Replacements in a nanobody against a DUF2835 family protein

The surface covered by the nanobody consists mainly of two helical stretches and an adjoining loop, where nonpolar and aromatic side chains lie alongside arginines. It belongs to the target, a DUF2835 family protein from Pseudomonadota. Every structure and binding outcome here is predicted by computation, and none is measured.

Target sequence: MQRHRFSIDISADTFLRYYRGVASAVIVRGEDGRTIQLPAKHFRPFVTAAGVSGRFELLLDANGKLIELRRL

Starting nanobody: EVQLVESGGGLVQPGGSLTLSCAASGFTIIDDALAWYRQAPGKKRELVAGVTVNGGTEYMDSVKGRFTISRDNAKNSVYLQMNSLRAEDTAVYYCAALDLVGSLRLYWGQGTLVTVSS

Predicted complex (target, then binder):
Amino acid sequence: MQRHRFSIDISADTFLRYYRGVASAVIVRGEDGRTIQLPAKHFRPFVTAAGVSGRFELLLDANGKLIELRRL
Amino acid sequence: EVQLVESGGGLVQPGGSLTLSCAASGFTIIDDALAWYRQAPGKKRELVAGVTVNGGTEYMDSVKGRFTISRDNAKNSVYLQMNSLRAEDTAVYYCAALDLVGSLRLYWGQGTLVTVSS
Repeated sequence: MQRHRFSIDISADTFLRYYRGVASAVIVRGEDGRTIQLPAKHFRPFVTAAGVSGRFELLLDANGKLIELRRL
Repeated sequence: EVQLVESGGGLVQPGGSLTLSCAASGFTIIDDALAWYRQAPGKKRELVAGVTVNGGTEYMDSVKGRFTISRDNAKNSVYLQMNSLRAEDTAVYYCAALDLVGSLRLYWGQGTLVTVSS
């Protein structure tokens, strides 16, 4: 199990660009300095019409598969 | 035709309360993220409150404990309960909907004026 923590603060327009987009992924920087790329769809439960902001925890299994994304 | 229509604005005394309503037509809000914004004369539009598709809420600091955002998917509406109103709350209030399933667009209402004055 891998655990990563990061913060984001993106507008609704920026989120839509990722959500629609060619890459379809949000790129965030972990608190340990690592870059993490996540499919934008995983942020959908946390989105308001203002976008998405907050501190998050990402849990991955041993193979790097998403277990959970939660807001802290 | 997709529309968001705000209502419930008006003139109110400091310390008073208002409930703003926003009705959606031409689409259903069940899969949308929603928010209320406001804009005072000469100022930038600012986020007041937001609600996620699952009912999670967020508020700007100056309205926490005084304002409550809620959604009623059955009535296709979003609300803003405003209590303990202050002169600084005077603004045009806008409803916004972010459609992440269908159109992938951010929609805005036309606004409703709230004036807090003695």

Residues are numbered sequentially along each chain, not by an antibody scheme. Each mutant is made from the parent sequence, meaning the best design so far, and compared with it.

1. Binder Val53, in CDR2, goes to Ile. The starting nanobody has no reliable placement on the target, so none of its residues has assignable contacts. Computed binding is about unchanged. The extra methylene leaves the placement unsettled, and the parent sequence stays.

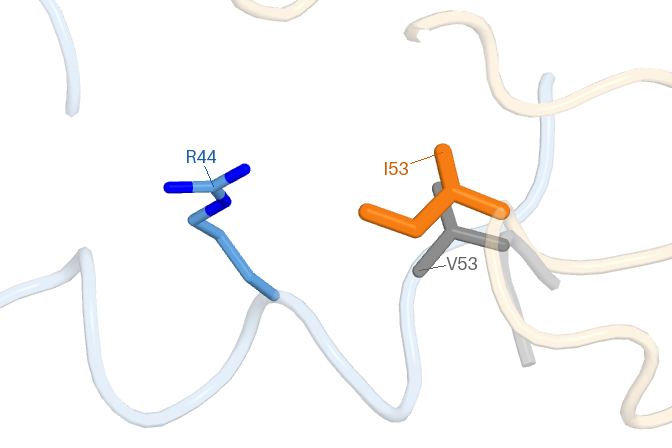
Val53 to Ile near target Arg44, with the old side chain gray, the new one orange and target residues blue. Here and below, any dashes link polar atoms that lie close in one sampled model; only those that persist from model to model count as bonds in the text.

2. The binder replacements are Ala33 to Ser in CDR1 and Leu98 to Lys in CDR3. The mutant comes out behind in the prediction and is dropped. Both add polarity, but the pose is too uncertain to show which is costly.

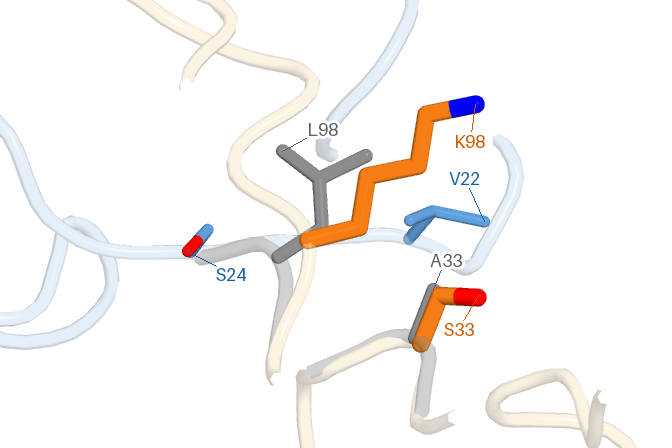
Ala33 to Ser and Leu98 to Lys near target Val22 and Ser24, with the old binder laid onto the new pose.

3. In CDR3, Leu98 goes to Thr and Asp99 to Asn. Computed binding goes down. The loop gives up nonpolar surface and a negative charge, and either may matter, as no dependable pose emerges.

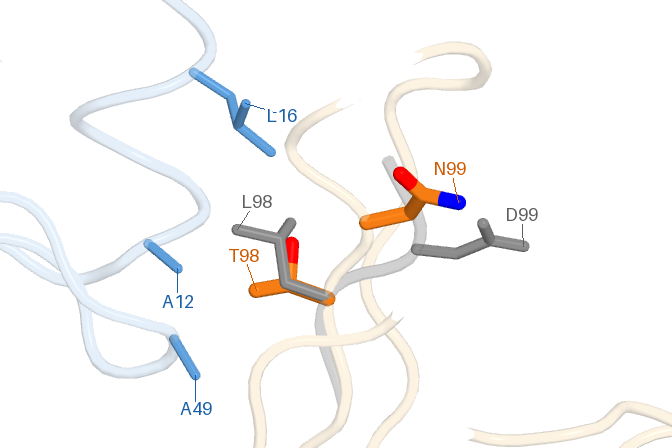
Leu98 to Thr and Asp99 to Asn near target Ala12, Leu16 and Ala49, with the old binder superimposed on the new pose.

4. Binder Val53 to Asn is the only replacement. The predicted effect is negative. Contacts remain undefined, but since Ile is tolerated, this position probably suits an aliphatic side chain better than an amide.

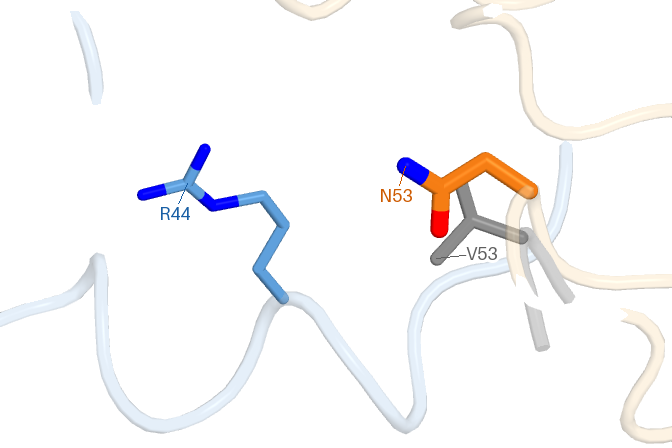
Val53 to Asn beside target Arg44.

5. This mutant pairs Ala33 to Leu in CDR1 with Leu100 to Ile in CDR3. It is a poorer predicted binder, still without a settled position. Added bulk at 33 or altered branching at 100 could be responsible.

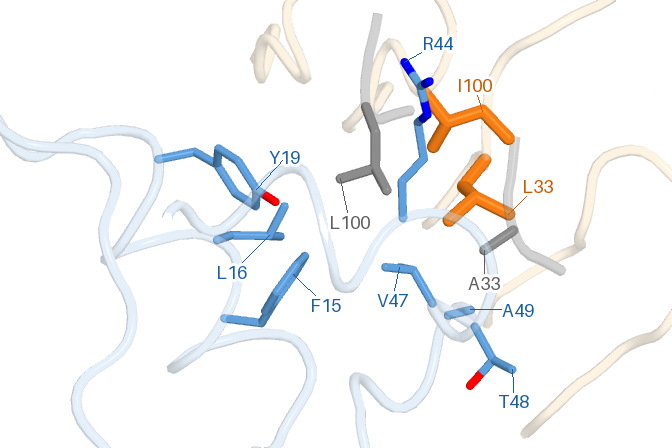
Ala33 to Leu and Leu100 to Ile, with target Phe15, Tyr19, Val47 and Ala49.

6. CDR3 takes Leu98 to Tyr and Arg105 to Ala. The pair is predicted to diminish binding. With no trustworthy pose, the new ring and the lost positive charge are both possible causes.

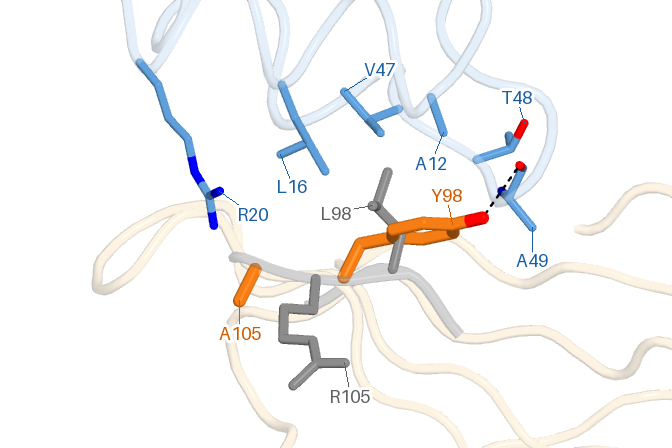
Leu98 to Tyr and Arg105 to Ala, with target Ala12, Leu16, Arg20 and Val47.

7. Binder Leu98 to Tyr now accompanies Val51 to Glu in CDR2. Computed binding goes down, and the docking stays uncertain. Every mutant lacking Leu98 has lost ground, which hints that leucine suits the position, although each carries a second replacement.

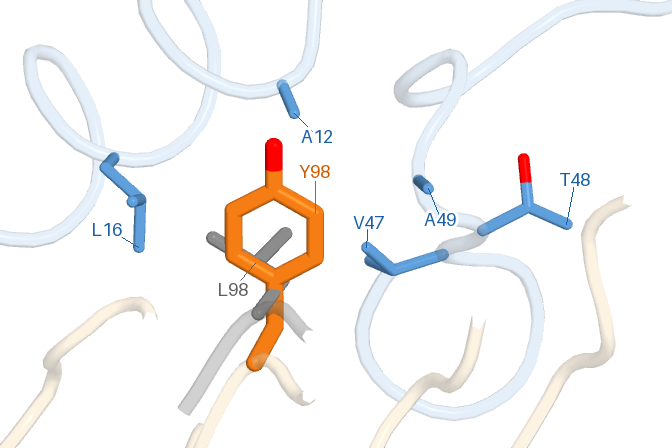
Leu98 to Tyr among target Ala12, Leu16, Val47, Thr48 and Ala49.

8. Binder Ala33 goes to Gly, removing one methyl group from CDR1. The mutant comes out far ahead in the prediction and becomes the parent sequence. The nanobody now has a defined pose, with Gly33 just grazing target Val47, Thr48 and Ala49. This loop probably approaches too closely to leave room for a side chain, though glycine's backbone freedom may also help.

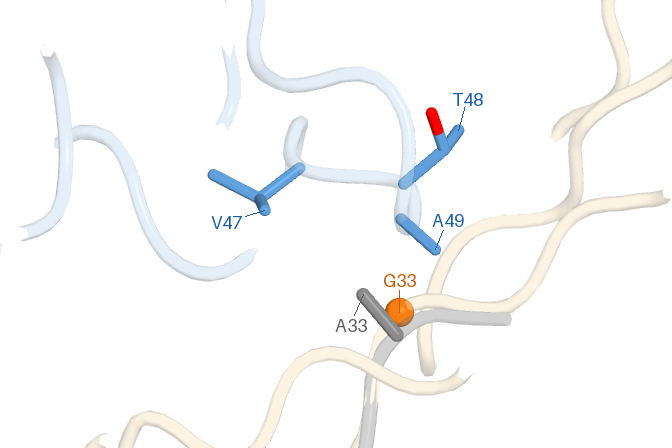
Ala33 to Gly facing target Val47, Thr48 and Ala49.

9. In CDR2, Gly55 goes to Asp and Gly56 to Arg. Neither glycine touches the target consistently. The predicted effect is roughly neutral, and the parent sequence is retained. The charged side chains find no lasting partner either, presumably because they face solvent.

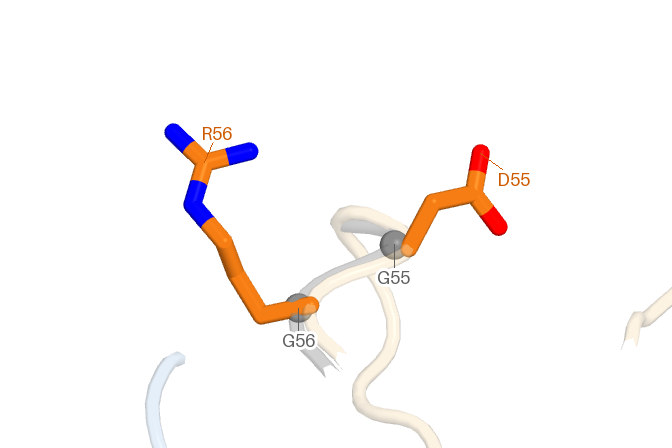
Gly55 to Asp and Gly56 to Arg, with no target residue close enough to draw.

10. The binder replacements are Asp32 to Ala and Thr52 to Ala. Asp32 has no persistent target contact, while Thr52 rests against target Phe46 and Val47. Computed binding goes up, and both are carried forward. Ala32 stays off the target and Ala52 touches only Phe46. Binder Asp31 gains a salt bridge to target Arg44, and binder Val53 meets target Pro45 and forms a backbone hydrogen bond with Val47. Binder Tyr37, Glu58 and Leu98 lose their packing against target Ala50, Thr48 and Val47, respectively. A smaller residue at 52 may let CDR2 settle closer, but neither replacement is tested alone.

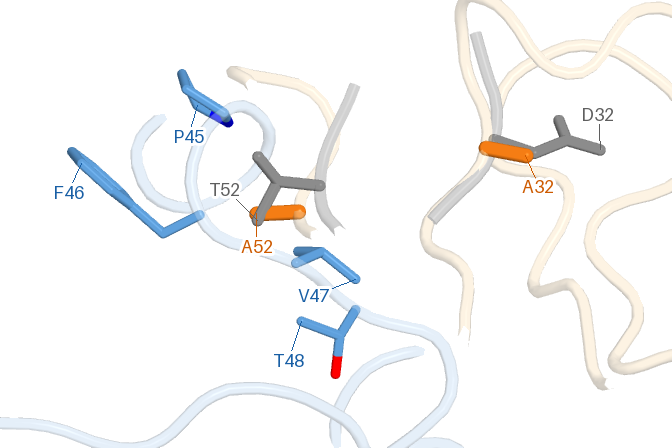
Thr52 to Ala and Asp32 to Ala, with target Pro45, Phe46, Val47 and Thr48.

11. Binder Val53, which lies against target Pro45 and pairs its backbone with Val47, goes to Trp. The result is a poorer predicted binder. Trp53 keeps both contacts and reaches target Arg44, but binder Asp31 loses its salt bridge and binder Leu100 its packing against target Tyr19. The large indole may push the arginine away from its partner.

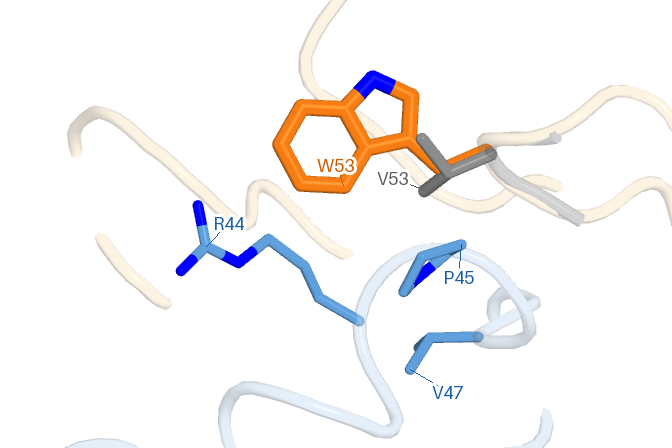
Val53 to Trp beside target Arg44, Pro45 and Val47.

12. Binder Leu34 goes to Trp and Ala52 to Tyr. The leucine only brushes target Thr48 and Ala49, and the alanine sits on Phe46. The predicted effect is negative. Trp34 remains marginal, whereas Tyr52 spreads across target Phe46, Val47, Thr48 and Arg71, hydrogen bonding to the last. Binder Asn54 gains a hydrogen bond to the target Pro45 backbone, and binder Glu58 loses one to Thr48. The added contacts do not explain the outcome; crowding by either ring might.

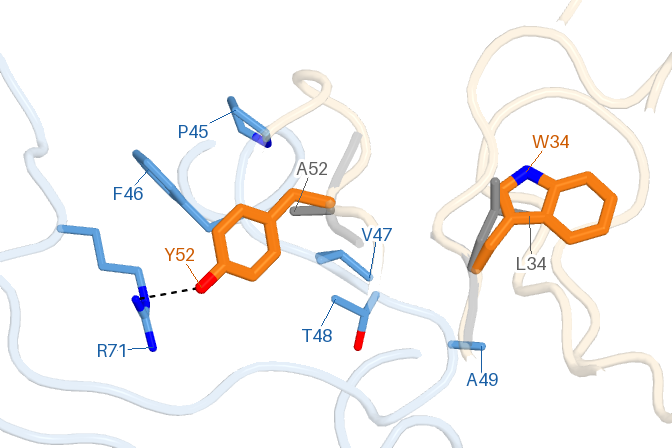
Leu34 to Trp and Ala52 to Tyr, with target Phe46, Thr48, Ala49 and Arg71.

13. Binder Asp31 to Tyr is combined with Leu98 to Lys. Asp31 forms the salt bridge with target Arg44, and Leu98 lies against target Ala12, Leu16 and Ala49. Computed binding goes down sharply. Tyr31 has no stable target contact, and binder Leu100 lets go of target Phe15 and Tyr19. Lys98 keeps the leucine's neighbours and adds a salt bridge to target Asp13. That apparently cannot offset the lost contacts and the likely cost of placing a charge on a nonpolar patch.

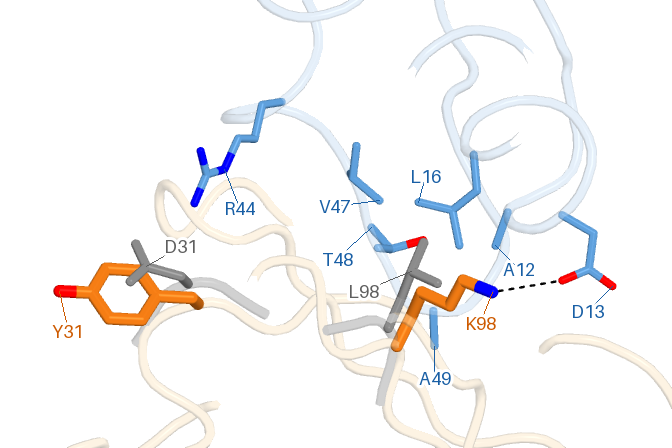
Asp31 to Tyr and Leu98 to Lys, with target Ala12, Asp13, Leu16 and Arg44.

14. In CDR2, Ala52 goes to Thr and Val53 to Phe. The old residues touch target Phe46 and Pro45, respectively, and Val53 bonds to the target Val47 backbone. This mutant comes out behind in the prediction. Thr52 contacts target Pro45, Phe46 and Val47, Phe53 covers Arg44 and Pro45, and binder Tyr37 and Leu106 gain packing. However, the backbone hydrogen bonds from binder positions 53 and 54 disappear, suggesting that the combined bulk holds the two main chains apart.

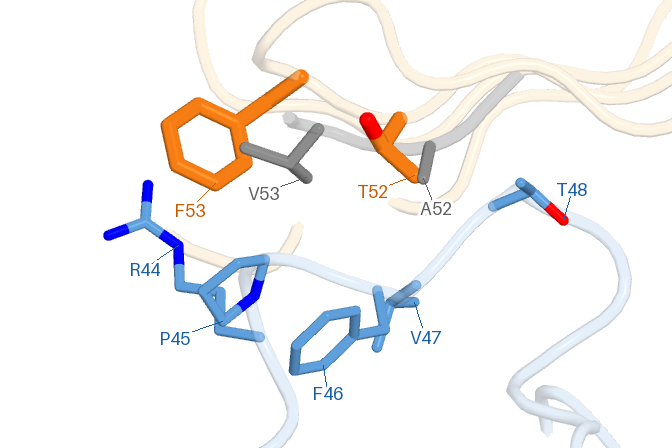
Ala52 to Thr and Val53 to Phe along target Arg44 through Thr48.

15. CDR3 receives Leu100 to Tyr and Leu106 to Tyr. Leu100 nestles among target Phe15, Tyr19 and Val47, with a backbone hydrogen bond to Tyr19, and Leu106 touches target Ala49. The pair is predicted to diminish binding greatly. The tyrosines hydrogen bond to the target backbone at Arg44 and Ala49, but the Phe15 contact, the bond to Tyr19 and binder Asp31's salt bridge are gone. One or both rings probably fit poorly in space that suits leucine.

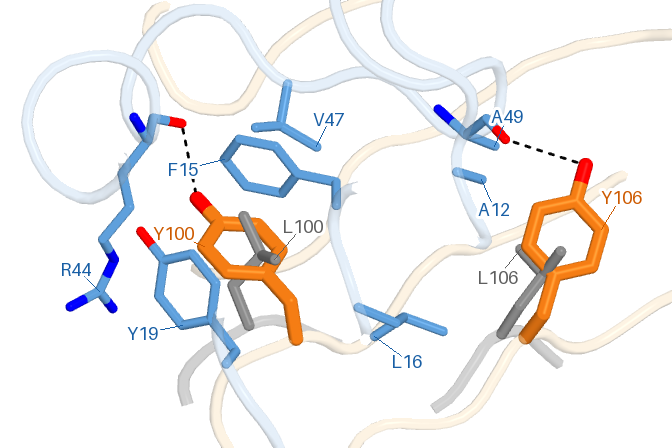
Leu100 to Tyr and Leu106 to Tyr, with target Phe15, Tyr19, Arg44 and Ala49.

16. Binder Ala35, resting on target Ala49, goes to Leu, and binder Gly50, which skims target Thr48, goes to Asn. The mutant is a much poorer predicted binder. Leu35 extends to target Ala50 and Asn50 presses on Thr48, while binder Leu47 loses target Ala50 and binder Glu58 loses its hydrogen bond to Thr48. The larger side chains seem to fill room that the target loop needs.

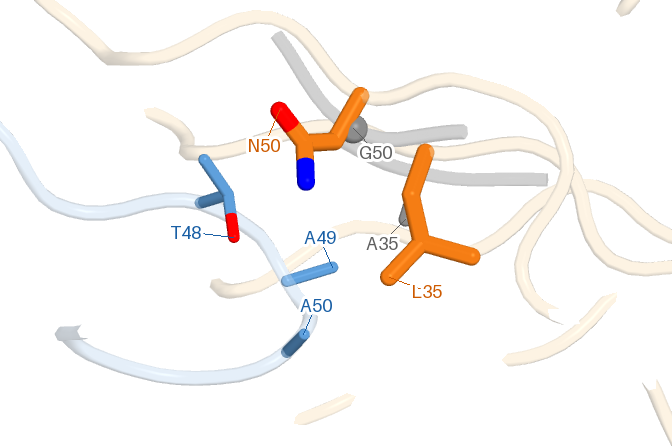
Ala35 to Leu and Gly50 to Asn facing target Thr48, Ala49 and Ala50.

17. Binder Val53 to Ile is paired with Val101 to Gly. Val53 contacts target Pro45 and the Val47 backbone, while Val101 scarcely reaches target Arg44. The predicted effect is positive, and both replacements are kept. Ile53 retains the valine's contacts and adds Arg44 without breaking its salt bridge, and Gly101 stays peripheral. Binder Gly33 gains a backbone hydrogen bond with target Ala49 and binder Leu98 regains Val47, though Leu100 loses its hydrogen bond to target Tyr19. Ile53 alone makes little difference in the unsettled starting design, so the gain may reflect Gly101, the established pose or both.

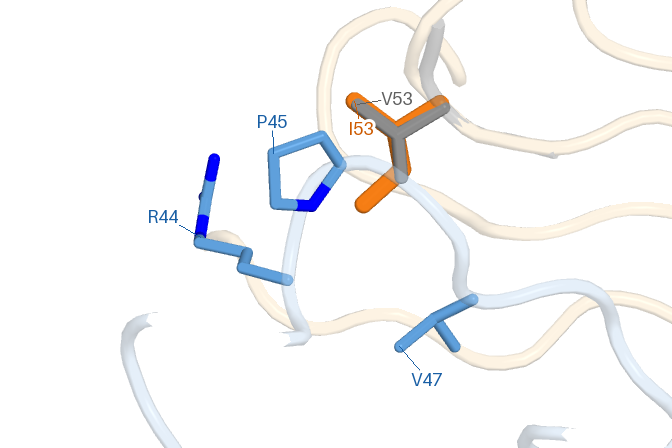
Val53 to Ile beside target Arg44, Pro45 and Val47.

Mutant 17 is the best design overall, a far better predicted binder than the start, with a confidently modelled interface. It carries Asp32 to Ala, Ala33 to Gly, Thr52 to Ala, Val53 to Ile and Val101 to Gly.

Final nanobody: EVQLVESGGGLVQPGGSLTLSCAASGFTIIDAGLAWYRQAPGKKRELVAGVAINGGTEYMDSVKGRFTISRDNAKNSVYLQMNSLRAEDTAVYYCAALDLGGSLRLYWGQGTLVTVSS

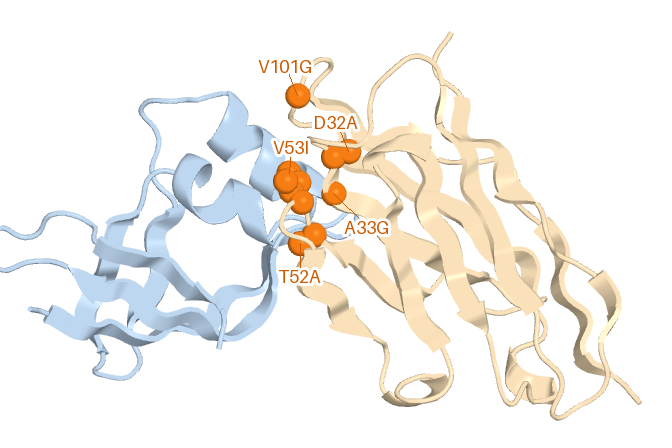
The whole final complex, with the target pale blue, the binder pale orange and side chains that differ from the start as orange spheres.

The predictions favor a binder that lets target Pro45 through Ala50 come close, pairing the backbones of binder Gly33, Ile53 and Asn54 with target Ala49, Val47 and Pro45. Glycine at 33 has the clearest support, and paired replacements also point to small residues at binder positions 35, 50 and 52. Position 53 suits Val or Ile, with an acidic residue at 31 to meet target Arg44. Binder leucines 98, 100, 104 and 106 cover target Ala12, Phe15, Leu16, Tyr19, Val47 and Ala49, while binder Leu47 meets target Ala50 and binder Glu58 hydrogen bonds to target Thr48 and Ser53. The predictions disfavor bulk facing the target loop, aromatic rings at binder 52 and 53, and polar or aromatic substitutes for the tested CDR3 leucines, even when these add contacts.